# Designing a minibinder against an S-adenosylmethionine decarboxylase proenzyme

The target is the S-adenosylmethionine decarboxylase proenzyme from Neolewinella, and the binder is a 91-residue helical minibinder.

Target sequence: MPAPKSFPLPPGTKVLGRHVHLDLYECTAGILSAPADSERILNAAAHEMNATIVGSHFHAFNPHGVSGVVVIAESHLTVHTWPEHNYAAIDIFSCGDLDLDAGIKLLIAEFGARRHYLAAFDRGWVNDHSSGG

Starting binder sequence: DNVLSDKLAERLKAYIRREMPKYSPEEQQAFEKALKALDERDESATVLIELLIVLSFVTDPEHRKLVAEVAKAGSIADKFAALEKFLDAVN

Every structure and every effect described here is computed, not measured: each verdict rests on how a structure prediction model scored the interface.

## Helix 3 beside His57 and His59

The first step was A45S, and it is predicted to stabilize the complex. Position 45 is on the binder's helix 3, facing the target strand that carries His57 and His59. Ala45 only rested against His59. Ser45 kept that contact and added hydrogen bonds to both His57 and His59. A small hydroxyl group probably suits this spot because the two histidines offer polar partners that alanine cannot use. A45S was carried forward.

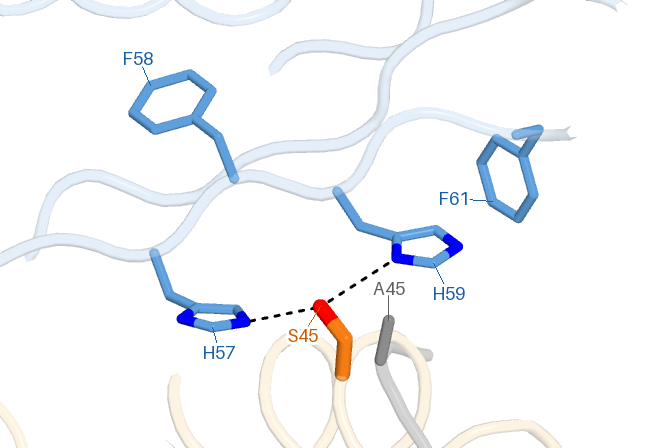
A45S, with the old side chain in gray, the new one in orange and target residues His57, Phe58, His59 and Phe61 in blue. Here and below, any dashes link polar atoms that lie close in one sampled model; the description keeps to bonds found in a majority of the models.

The next step changed the neighboring residue, T46V, and predicted affinity rose again. Thr46 had been only loosely in contact with the target's His59 and with Phe61, which sits in a loop. Val46 settled firmly against both. Valine is close to threonine in size but lacks its hydroxyl, so the likely gain is a greasier surface against two aromatic rings. T46V joined the best design so far.

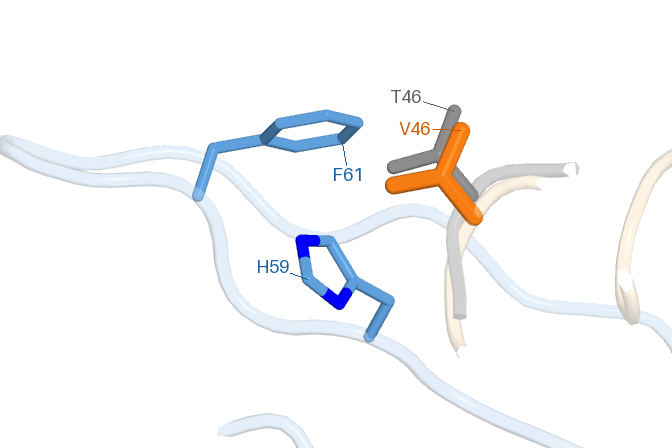
T46V beside target residues His59 and Phe61.

## Binder positions outside the contact surface

V3N/K13A/L87V came next, and the triple mutant is superior by the score to the best design so far. Position 3 is in a loop near the start of the binder, 13 is on helix 1 and 87 is on helix 5. None of the three had a lasting contact with the target, before or after. The one recorded gain was elsewhere, where the binder's Glu27 came to lie against the target's Arg123. The contacts don't show how these mutations would have produced that, and nothing separates their effects. All three were kept.

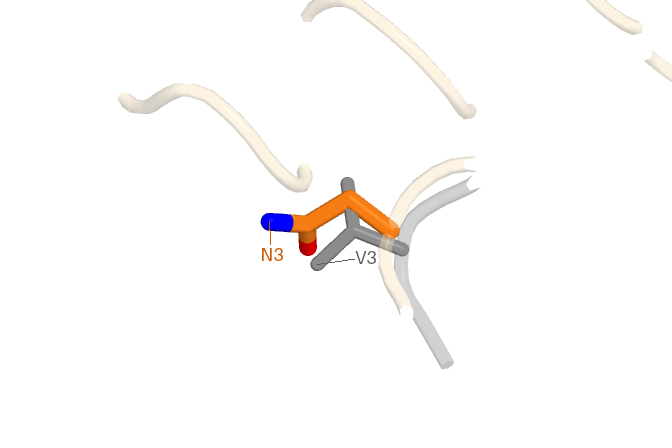
V3N, with the old binder laid onto the new pose and no target residue close enough to be drawn.

## Helices 3 and 4 over the target's strands

The following step paired F57A with A71L and is predicted to destabilize the complex severely. Phe57, on helix 3, had been covering the target's His76 and Phe93; Ala57 touched nothing steadily. On helix 4, Leu71 held the same neighbors as Ala71 had: Val54, Gly55 and Val71 of the target. Ser45 also lost its backbone hydrogen bond to His57, and Leu52 its contact with Val71, while Ser56 gained one there. Losing a large aromatic side chain is a plausible cause, but the pair was not separated. Neither mutation was kept.

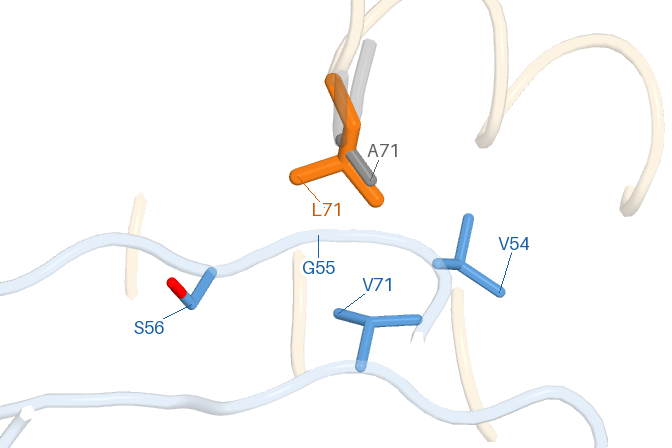
A71L beside target residues Val54, Gly55, Ser56 and Val71.

I49L was then tried alone, and the score hardly moved. Ile49 sits mid-helix 3, against the target's His57, Ser67 and Val69. Leu49 kept Ser67 and Val69 but exchanged His57 for Gly68. Leu52 picked up the contact with His57, while Glu27 lost its contact with Arg123. The two side chains are equally greasy and nearly the same size, which may be why the result was so even. The best design so far kept Ile49.

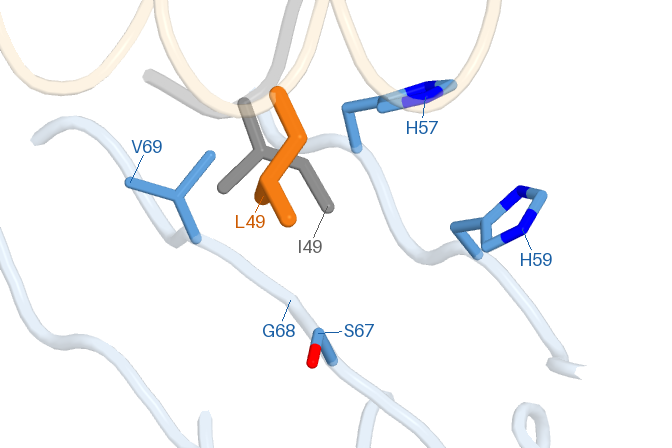
I49L beside target residues His57, His59, Ser67, Gly68 and Val69.

I49L returned in the next step alongside F57Y and A77P, and this triple mutant was again level with the best design so far. Leu49 made the same exchange as before. Tyr57 covered His76 and Phe93 just as Phe57 had, and position 77, on helix 5, had no steady target contact with either residue. Glu43 drew up to His59, Leu52 to His57 and Lys72 to Val54, while Leu52 let go of Val71. Tyrosine keeps the aromatic ring, which probably helps it stand in for phenylalanine here. None of the three was carried forward.

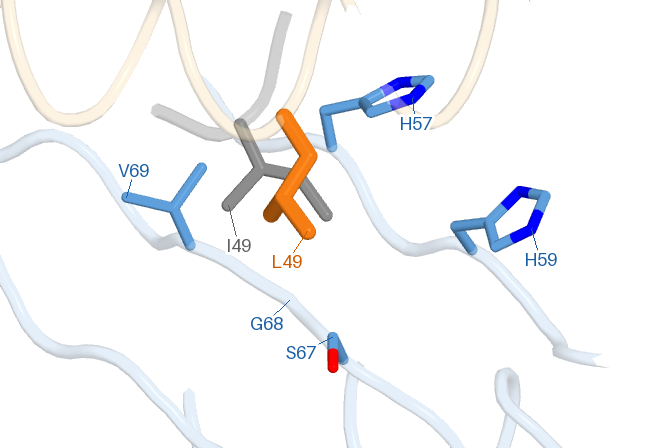
I49L, from the step that also held F57Y and A77P, beside target residues His57, His59, Ser67, Gly68 and Val69.

## The Arg123 corner and the loop near His59

E27R/E43D followed, and the double mutant is predicted to bind more weakly. Glu27, on helix 2, had formed a salt bridge with the target's Arg123; Arg27 had no steady contact. In the loop before helix 3, Asp43 actually made fuller contact with His59 than Glu43 had. Ser45 lost its backbone hydrogen bond to His57. The likeliest reason is charge: an arginine facing Arg123 swaps attraction for repulsion. Still, the two mutations were tested only together. Both were dropped.

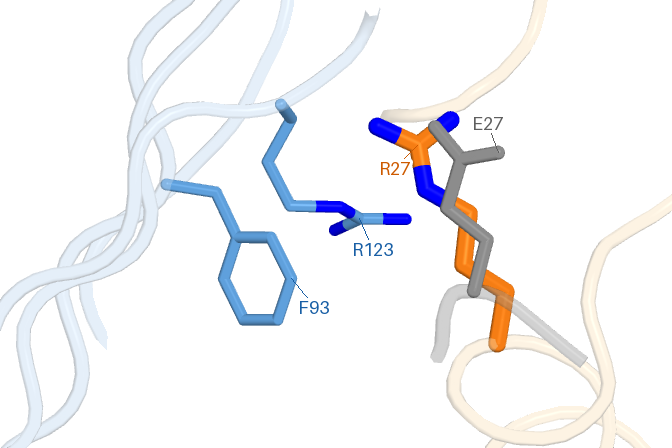
E27R beside target residues Phe93 and Arg123.

## The middle of helix 3

I49L came back once more, now with V54A, and predicted affinity rose. Leu49 again traded His57 for Gly68 while holding Ser67 and Val69. Position 54, also on helix 3, had no steady target contact as valine or as alanine. Lys72 gained a contact with the target's Val54, but Glu27 lost Arg123, Val46 lost Phe61 and Leu52 lost Val71. I49L alone had been neutral, so the gain came only once V54A was present, whether through V54A itself or the combination. The contacts do not explain it. Both mutations entered the best design so far.

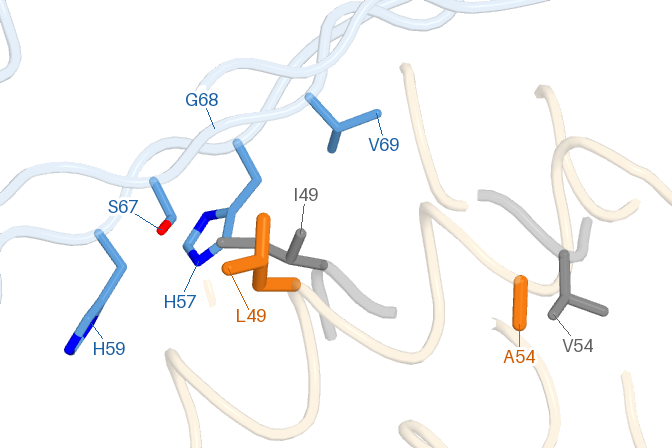
I49L and V54A beside target residues His57, His59, Ser67, Gly68 and Val69.

The next step, S45A/V67L/F80I, is predicted to weaken binding drastically. Ser45 had been hydrogen bonded to His57 and His59, with a further bond from its backbone to His57. Val67 on helix 4 and Phe80 on helix 5 had no steady contact with the target. The model found no binding pose it could trust for the variant, so there are no new contacts to compare. Losing the serine's hydroxyl may have contributed, but the starting design also had Ala45 and kept its pose, so that loss alone is a doubtful explanation. The best design so far stood.

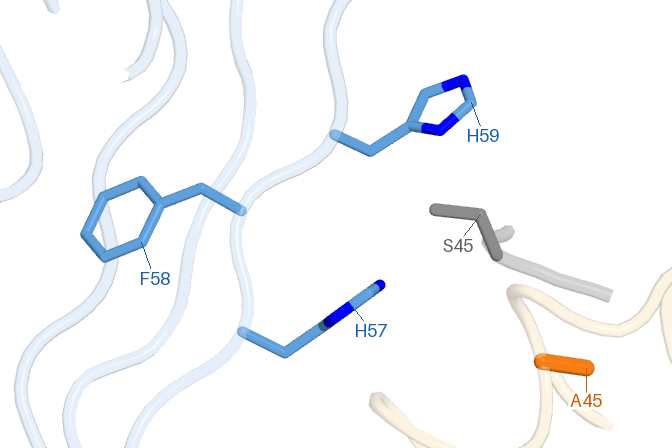
S45A, with the variant laid onto the earlier design's pose, beside target residues His57, Phe58 and His59.

S45A appeared again, this time with S56R, and the pair scored far below the best design so far. Ser56, on helix 3, is a small residue resting against the target's His76. Once more no reliable pose emerged, so the fate of either side chain is unknown. A long, charged arginine may be hard to fit where a serine sat, though the test does not separate it from S45A. Neither mutation was kept.

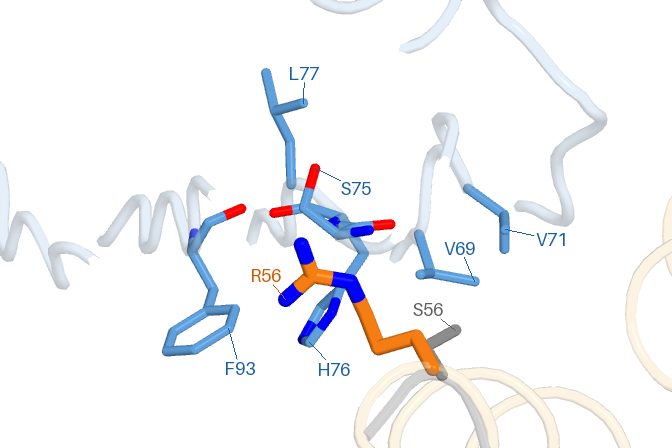
S56R, with the variant laid onto the earlier design's pose, beside target residues Val69, Val71, Ser75, His76, Leu77 and Phe93.

## Around Arg123, His76 and Phe93

S24N/F57M left the score essentially unchanged. Ser24, in a loop, had a hydrogen bond to the target's Arg123, and Asn24 kept only a faint contact there. Met57 still covered both His76 and Phe93. Nearby, Leu52 and Ser56 each gained a contact with Val71, and Ser56 exchanged its packing against His76 for a hydrogen bond to the same residue. Methionine is long and greasy, which may let it fill much of the room phenylalanine occupied. The best design so far retained Ser24 and Phe57.

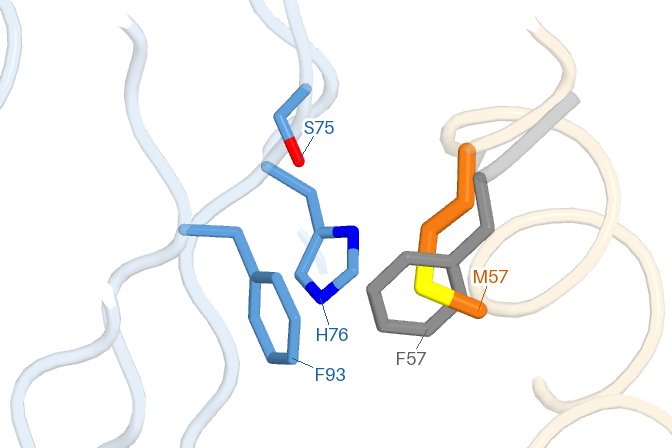
F57M beside target residues Ser75, His76 and Phe93.

## The greasy face of helix 3

I53P was a single mutation, and it is predicted to be severely destabilizing. Ile53 lies within helix 3, against the target's Val69 and Thr78. With proline there, the model gave no dependable pose. Proline tends to break helices, so the damage may be to the binder's own shape as much as to one contact. Ile53 stayed.

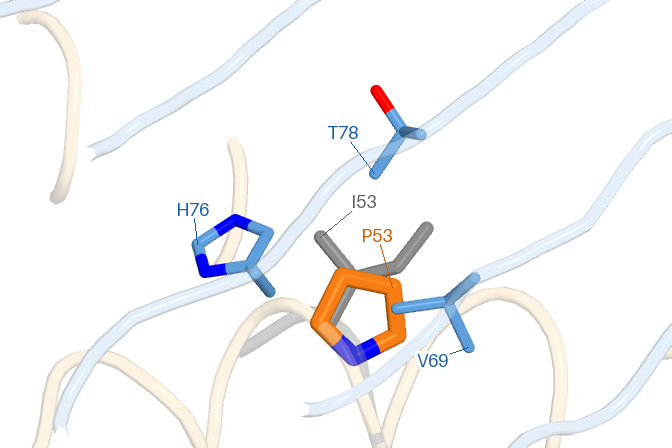
I53P, with the variant laid onto the earlier design's pose, beside target residues Val69, His76 and Thr78.

L49E/A71L was also much inferior by the score. Leu49 had rested on Ser67, Gly68 and Val69; Glu49 kept only a hydrogen bond to Ser67. Leu71 reached more of the target than Ala71, touching Val54, Gly55, Ser56 and Val71. Glu26 gained Arg123 and Leu52 gained His57, but Ser45 lost both its hydrogen bonds to His57, and Val46 lost His59. A charged group among greasy neighbors is a likely cost, though A71L may share the blame. Neither was carried forward.

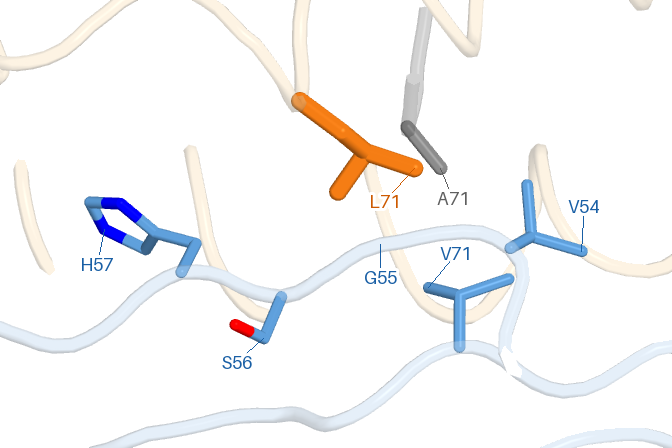
A71L beside target residues Val54, Gly55, Ser56, His57 and Val71.

L48H/I53S brought another steep predicted loss of affinity. Leu48 had rested on His57, and Ile53 on Val69 and Thr78. No trustworthy pose came out for the double mutant. Both changes put polar side chains where greasy ones had been, which may have weakened helix 3's hold, but their shares cannot be divided. Both were rejected.

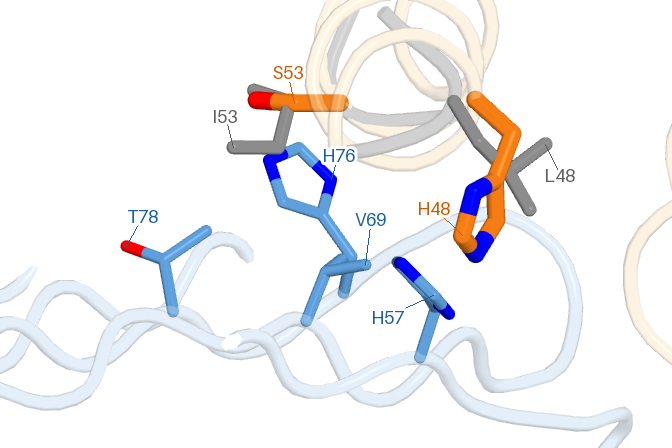
I53S and L48H, with the variant laid onto the earlier design's pose, beside target residues His57, Val69, His76 and Thr78.

L49V, tested alone, is predicted to bind more weakly. Val49 still touched Ser67 but lost Gly68 and Val69. Valine is as greasy in character as leucine but smaller, so reduced reach is the probable reason. Leu49 remained in place.

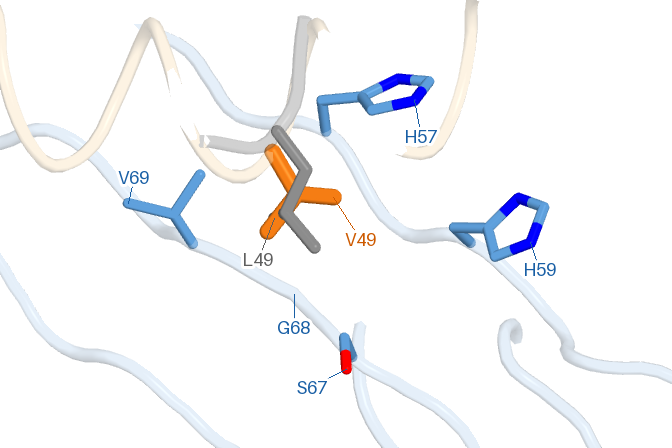
L49V beside target residues His57, His59, Ser67, Gly68 and Val69.

L49T, also alone, fell much further by the score. Its listed contacts matched those of Val49: Ser67 kept, Gly68 and Val69 lost. Threonine is about valine's size but carries a hydroxyl, so polarity may account for the extra penalty. Leu49 was retained.

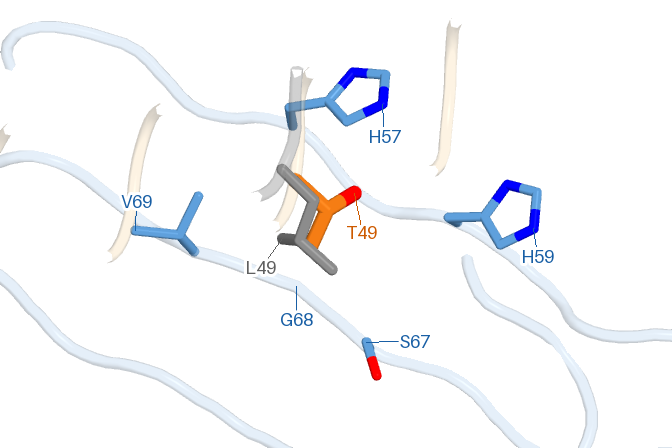
L49T beside target residues His57, His59, Ser67, Gly68 and Val69.

## Helices 4 and 5 near Val54 and His57

A68L/I76T made no real difference to the score. On helix 4, Leu68 lay firmly against the target's Val54, which Ala68 had hardly reached. On helix 5, Thr76 lost the contact Ile76 had made with His57, though Leu49 gained one there. Arg64's side chain formed hydrogen bonds to the backbone of Ile72 and Ser75 while giving up Glu74. Gains and losses may simply have balanced. The pair was not adopted.

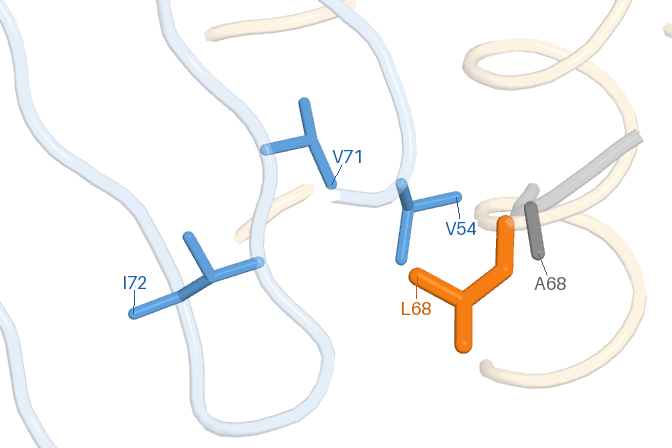
A68L beside target residues Val54, Val71 and Ile72.

The overall best is therefore the design carrying V3N, K13A, A45S, T46V, I49L, V54A and L87V. It is predicted to bind far more tightly than the starting design, through an interface modelled with confidence.

Final binder sequence: DNNLSDKLAERLAAYIRREMPKYSPEEQQAFEKALKALDERDESSVVLLELLIALSFVTDPEHRKLVAEVAKAGSIADKFAALEKFVDAVN

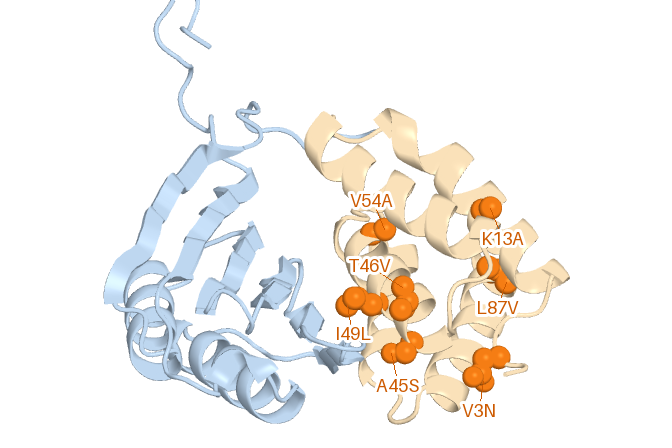
The whole final complex, with the target in pale blue, the binder in pale orange and the side chains that differ from the start as orange spheres.

## What this target wants from a binder

The predictions favor a helix like the binder's helix 3, with a mostly greasy face laid across the target's strands. Position 49 is the best tested. It wants a large aliphatic side chain: leucine and isoleucine were interchangeable when swapped alone, valine was worse, and threonine much worse. Glutamate also did badly, though alongside A71L.

Position 53 should stay greasy and must not become proline; serine failed there too, but only together with L48H. Position 57 calls for a bulky side chain over His76 and Phe93. Tyrosine and methionine held level in combined steps, while alanine came with a large loss, also in a combined step.

Near His57 and His59, the predictions favor a small hydroxyl at position 45 and a greasy valine at 46. At Arg123, a negative charge at position 27 looks sensible and a positive one risky, although E27R was never tested alone.

Some advice is weaker. Leucine at 71 twice accompanied large losses, and arginine at 56 did so once, always with another suspect mutation, so keeping those positions small is merely the cautious choice. Finally, V3N/K13A/L87V and V54A are reminders that changes with no steady target contact can accompany predicted gains that the contacts leave unexplained.